Edits to a minibinder against a Bradyrhizobium CVNH domain-containing protein

Target, the CVNH domain-containing protein: MRNMAMLAVATILSAATAARADSVPVERGYYVRSDTPCQQASNATITLFNGISFGNAHLECRKPAIQKLADGSFQITEHCRDTQGRGGPWTALTTTYAVPSRTEFMRMTPYGKASFRYCKQSDLPEPWSTTDLGSYGVK

Starting binder: MSKKEGYEIKIKDIPFDYKIIKKIFEEIIKNFDPKTKFKFKFKFKDGGSSELKAKAGELNTLYLYIKMFPSAADIKEIEIKQLN

This is the structural model for those sequences.
Amino acid sequence: MRNMAMLAVATILSAATAARADSVPVERGYYVRSDTPCQQASNATITLFNGISFGNAHLECRKPAIQKLADGSFQITEHCRDTQGRGGPWTALTTTYAVPSRTEFMRMTPYGKASFRYCKQSDLPEPWSTTDLGSYGVK
Amino acid sequence: MSKKEGYEIKIKDIPFDYKIIKKIFEEIIKNFDPKTKFKFKFKFKDGGSSELKAKAGELNTLYLYIKMFPSAADIKEIEIKQLN
Repeated sequence: MRNMAMLAVATILSAATAARADSVPVERGYYVRSDTPCQQASNATITLFNGISFGNAHLECRKPAIQKLADGSFQITEHCRDTQGRGGPWTALTTTYAVPSRTEFMRMTPYGKASFRYCKQSDLPEPWSTTDLGSYGVK
Repeated sequence: MSKKEGYEIKIKDIPFDYKIIKKIFEEIIKNFDPKTKFKFKFKFKDGGSSELKAKAGELNTLYLYIKMFPSAADIKEIEIKQLN
């Protein structure tokens, strides 16, 4: 009973951690391409992490599946369609995240990669410096 | 043995939206073998650039990746080159 209880506790903690963890172990908030100063952020260089996915105003995505790879990176697969092409097919999009720290990641797709680092909201230009992040589930 | 110049397009100073990208991609999908490779270079209003490669058959999926990330609204220049 003692050995079974210890094994059950370890199993529960592992499952609970995986089930409750953010999809990628980075801080929620704004990230800007690492080659760009935070004050020079633009739509080309910025993304928002809300704990589940990175910012996306132009696709409807559902059923995120997160897989931690053997090399320690995180793979997110979502099924997405174009919001402007209503009724179009759902397409699986897979993005892999290498995470060297809680404030940095490299985003990898089949078509390229880019490195990002966290920017405090106060270091960003308008409109991001004044966006209400509470409405996106980021405190 | 036909010697044909590859497809190449460069568009500058456009009032960009996703419909323009979608139309360009649909034209490539329609007119090229799905395995034909292209290089895409994007320049943005902030001076940044991005470069990627894709096959014609992948462009519907690539379009979704471009829309997933918020950069396309700031594109000011697109260059597309067939790689054969």

Every structure and change in binding described here is a computer prediction, not an experimental observation.

1. Q: What happens with M68K, in the binder's second helix? A: The mutant is predicted to bind more weakly than the template, the best design so far, which at this point is the starting binder. M68 rests against the target's L59 and L93, whereas the lysine version cannot be placed on the target with confidence. A charged group is probably a poor partner for two leucines. M68 stays.

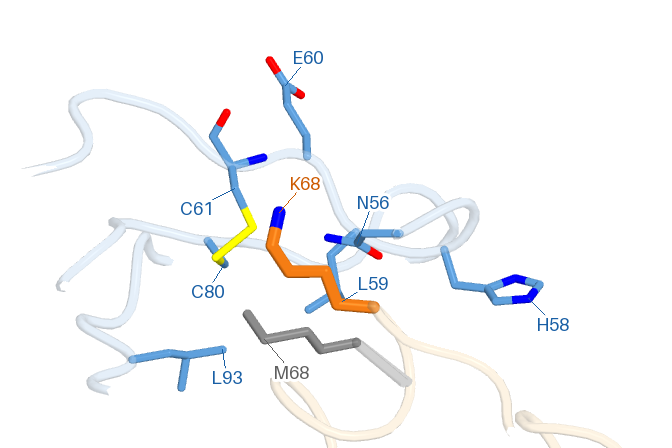
M68K laid onto the template's pose near the target's L59 and L93, with the old side chain gray, the new one orange and target residues blue. Only one of the repeated predictions is pictured each time, with dashes for its possible hydrogen bonds; the text counts only contacts that most of the models share.

2. Q: How does L64A, a turn earlier in that helix, fare? A: Predicted affinity falls. The binder's L64 lies against the target's L59, T91 and L93, and with alanine there is no reliable pose. A lone methyl group is likely too small to cover this mostly nonpolar patch, and the template keeps its leucine.

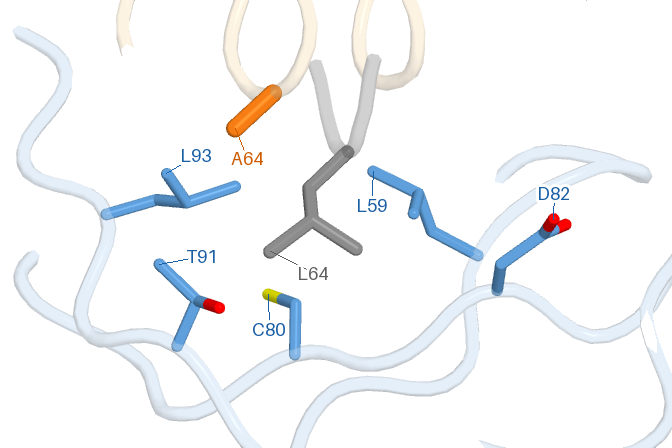
L64A with the target's L59, T91 and L93.

3. Q: What does E58S do, also in the second helix? A: It ranks lower and is dropped. The binder's E58 leans on the target's Y111, and with serine the position of the binder becomes uncertain. Glutamate may be useful here for its carbon stem, which can lie along an aromatic ring that serine would struggle to reach.

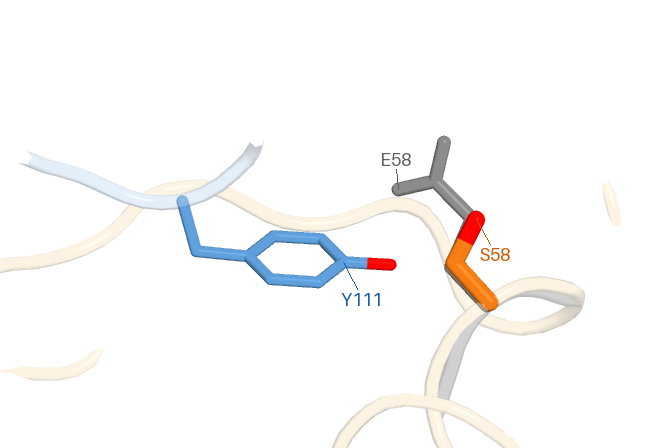
E58S laid onto the template's pose beside the target's Y111.

4. Q: What comes of D46E, in a binder loop? A: Predicted affinity is about the same. D46 both touches the target's S42 and hydrogen-bonds to it. Glutamate, with the same charge and an extra carbon, keeps the contact but loses the bond, so that bond alone seems to count for little. The template is unchanged.

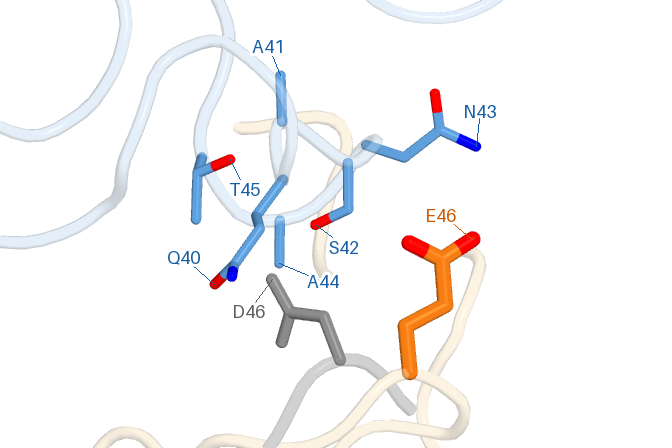
D46E beside the target's loop from Q40 to T45.

5. Q: And G48A, in the binder's third strand? A: This mutant is predicted to bind more tightly and becomes the template. Glycine has no consistent contact with the target, while alanine grazes the target's T45, and the binder's S50 gains a hydrogen bond to the target's R33. Since alanine restricts the backbone more than glycine does, the benefit may come from a steadier strand.

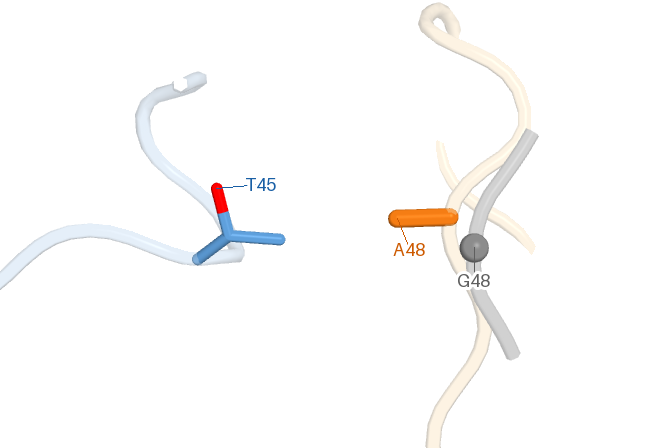
G48A near the target's T45.

6. Q: What is the effect of F44L, in the binder's second strand? A: The mutant is expected to be a weaker binder. F44 sits against the target's A44, which leucine only brushes. The binder's S71 picks up contact with A44, but its D46 no longer packs against the target's S42. The larger ring probably spans the gap to the small alanine better, and F44 is retained.

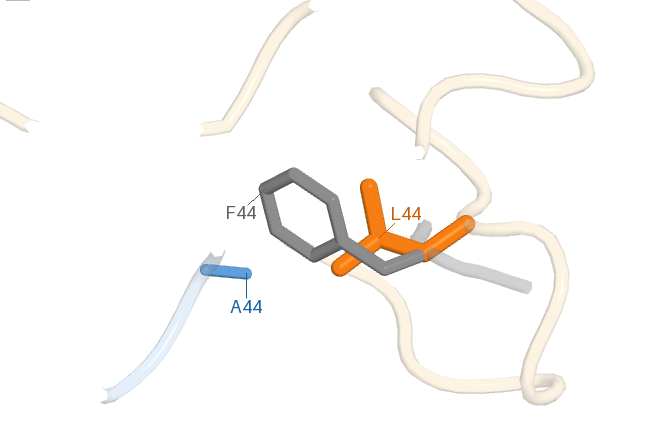
F44L next to the target's A44.

7. Q: Where does P70F, in the loop after the binder's second helix, rank? A: Higher, and it joins G48A in the template. Proline makes no lasting target contact, and phenylalanine only skims the target's A44. The binder's neighbouring F69 also gains contact with the target's T109. Removing proline's backbone constraint may let the end of the helix settle, though such small contact changes leave the cause open.

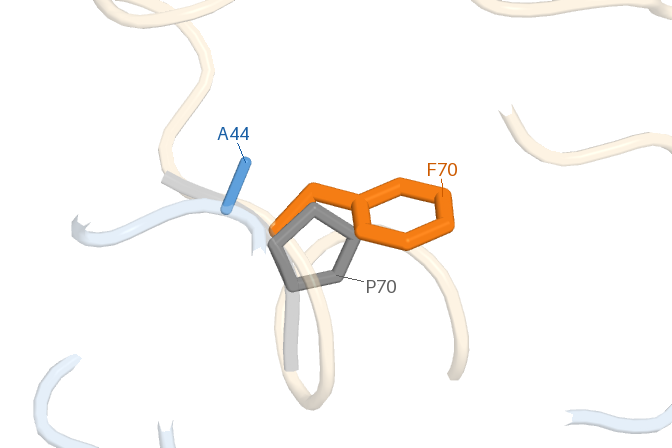
P70F near the target's A44.

8. Q: How does L52V, in the binder's third strand, turn out? A: It is predicted to bind worse, so L52 remains. Both leucine and valine touch the target's Y111, and the contacts therefore do not explain the loss. One possibility is that the shorter valine covers the ring less fully.

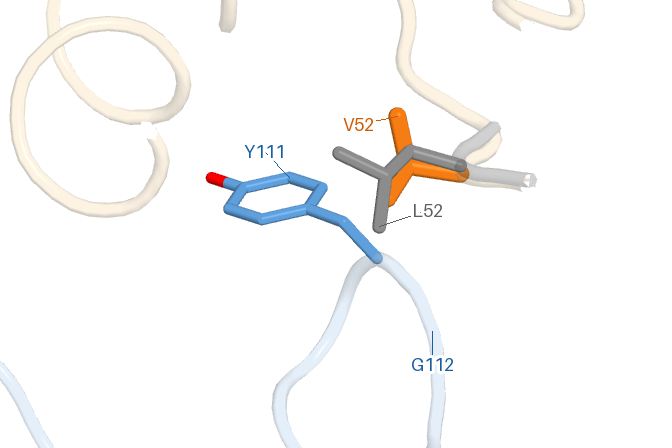
L52V with the target's Y111 and G112.

9. Q: What follows from F69W, at the end of the binder's second helix? A: The mutant ranks about level with the template and is not adopted. Like phenylalanine, tryptophan lies against the target's R107 and T109, while the binder's D74 loses contact with the target's N43. Aromatic rings pair well with arginine, but the extra ring area seems to add nothing here.

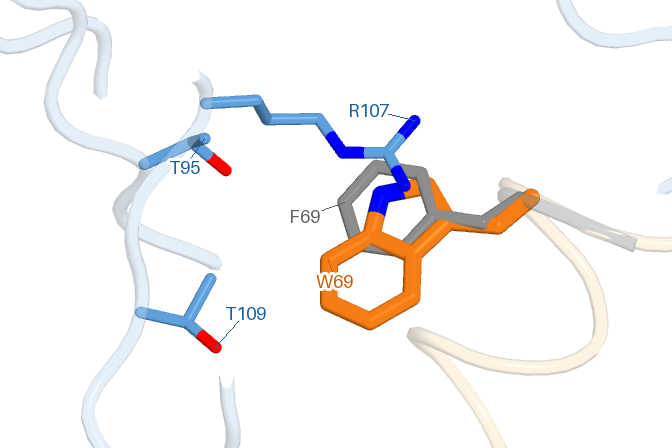
F69W with the target's T95, R107 and T109.

10. Q: What about K67R, in the same helix? A: Predicted binding hardly moves, and K67 stays. Either side chain lies against the target's H58, L59 and D82 and forms a salt bridge with D82. Arginine adds a hydrogen bond to the backbone of H58, without a clear benefit. A long, positively charged side chain of either kind appears to serve.

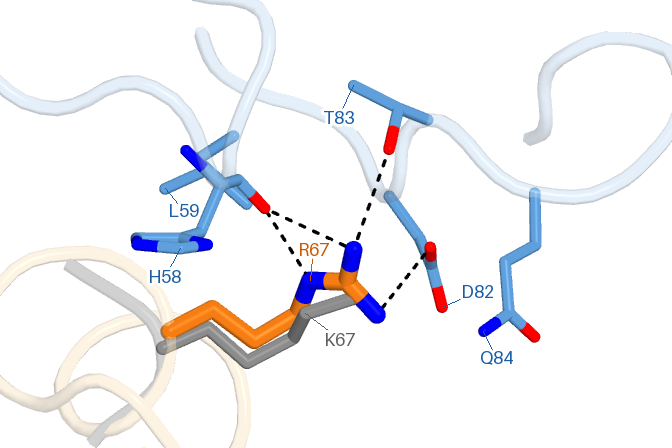
K67R with the target's H58, L59, D82 and Q84.

11. Q: What does the model make of L64I, in the second helix? A: Predicted affinity drops, and the edit is set aside. Isoleucine keeps the target's T91 and L93 but loses L59. Elsewhere, the binder's F70 and D74 gain contact with the target's A44, and D74 hydrogen-bonds to the backbone of the target's N43, without making up the loss. Together with L64A, this suggests that the site needs leucine's shape as well as its size, since isoleucine branches closer to the backbone.

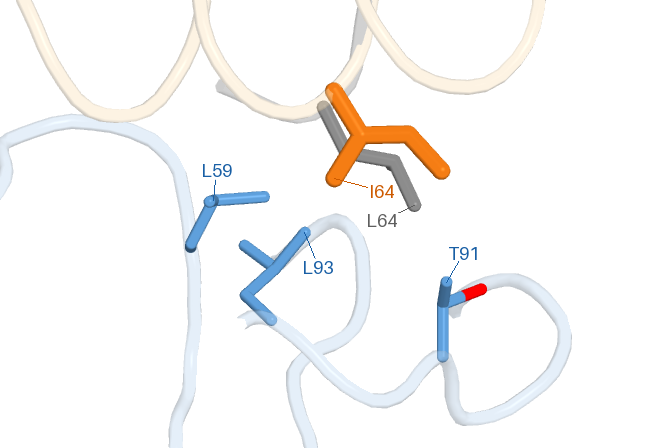
L64I with the target's L59, T91 and L93.

12. Q: How does F69Y compare with the template? A: Its predicted affinity is much the same. Tyrosine keeps the contacts with the target's R107 and T109 and adds a hydrogen bond to T95, while the binder's D74 again loses the target's N43. All three aromatic residues tried at this helix position fare alike, suggesting that the ring matters more than its details. F69 is kept.

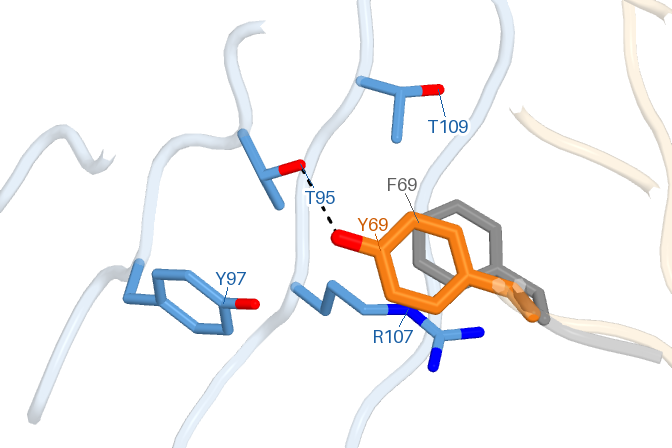
F69Y with the target's T95, R107 and T109.

13. Q: What is the result of E51K, in the binder's third strand? A: The ranking is essentially unchanged, and E51 remains. Glutamate and lysine each make only glancing contact with the target's Y111 and G112. The position probably lies too far toward the edge of the interface for a charge reversal to matter.

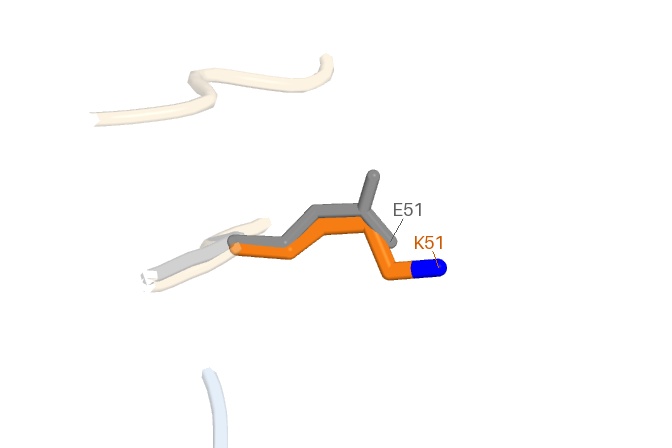
E51K, with no target residue close enough to be drawn.

14. Q: What happens with Y65A, in the middle of the binder's second helix? A: The mutant is predicted to bind far more weakly and is discarded. Y65 nestles against the target's L93, T109 and Y111 and hydrogen-bonds to the backbone of T94. Alanine retains only Y111, and the binder's T61 loses its own contact with that residue. Tyrosine seems to anchor the helix, although this edit removes ring and hydroxyl together and cannot separate their roles.

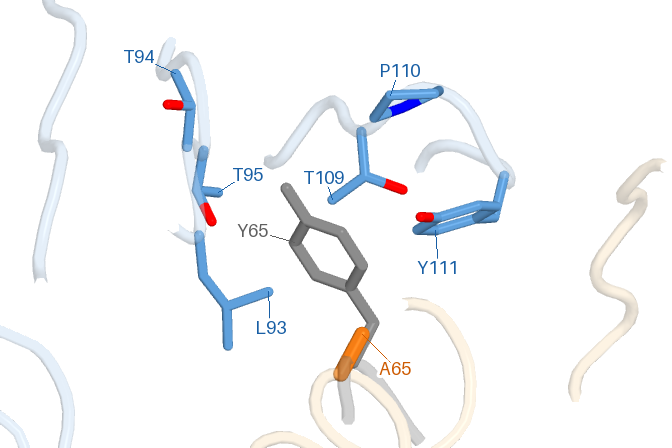
Y65A with the target's L93, T94, T109 and Y111.

15. Q: How does the loop edit D46N fare? A: It is expected to be a stronger binder and is carried forward with G48A and P70F. Aspartate touches and hydrogen-bonds to the target's S42. Asparagine packs less against S42 but keeps the bond, and adds hydrogen bonds to the target's T45 and the backbone of Q40. The binder's S71 also gains contact with the target's N43, and its D74 bonds to that residue's backbone. An amide can donate hydrogen bonds as well as accept them, which may explain a gain that glutamate did not give.

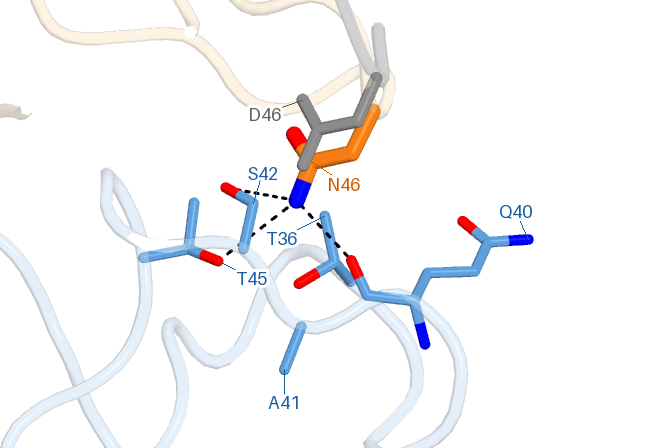
D46N with the target's Q40, S42 and T45.

16. Q: And Y65K, in the second helix? A: Predicted affinity falls steeply, and Y65 stays. In the template, tyrosine touches the target's L93, T94, T109 and Y111 and bonds to the T94 backbone. With lysine, no dependable arrangement of the complex emerges. Taken with Y65A, this suggests that neither a small side chain nor a long, charged one can replace the ring and its hydroxyl.

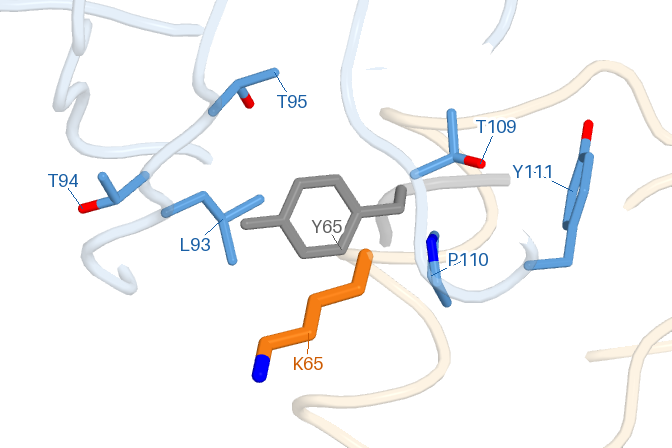
Y65K with the target's L93, T94, T109 and Y111.

The best design combines D46N, G48A and P70F. It ranks far higher than the starting binder, and its interface is predicted with confidence.

Final binder: MSKKEGYEIKIKDIPFDYKIIKKIFEEIIKNFDPKTKFKFKFKFKNGASSELKAKAGELNTLYLYIKMFFSAADIKEIEIKQLN

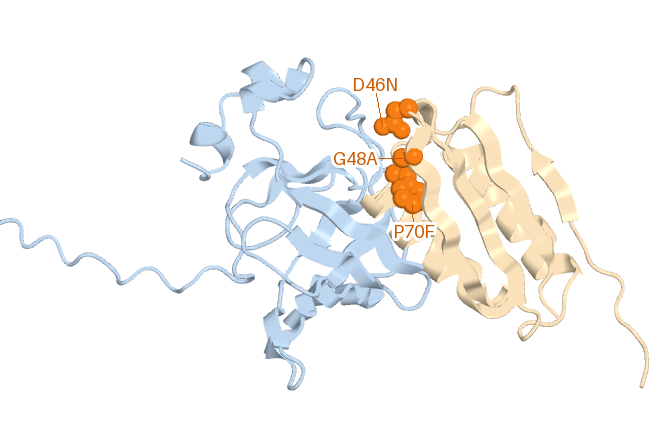
The whole final complex, with the target pale blue, the binder pale orange and the side chains that differ from the start as orange spheres.

Q: What does this target want from a binder? A: The predictions favor a helix that covers the target's L59, T91, L93, T109 and Y111. Binder position 65 is the most sensitive of those tried and favors tyrosine, which also bonds to the target's T94 backbone. Beside it, leucine suits 64 and methionine suits 68. The binder's L52 and E58, both against the target's Y111, do better than the shorter residues tried. There is more freedom at binder position 67, where lysine or arginine pairs with the target's D82, and at 69, where phenylalanine, tyrosine or tryptophan lies against the target's R107 and T109.

Along the target's loop from Q40 to T45, the predictions favor a binder with phenylalanine at 44, a neutral amide at 46, alanine over glycine at 48 and phenylalanine over proline at 70. They argue against lysine at 65 or 68, smaller side chains at 44, 52, 58, 64 or 65, and isoleucine at 64. An added hydrogen bond does not guarantee better predicted binding, as K67R and F69Y show.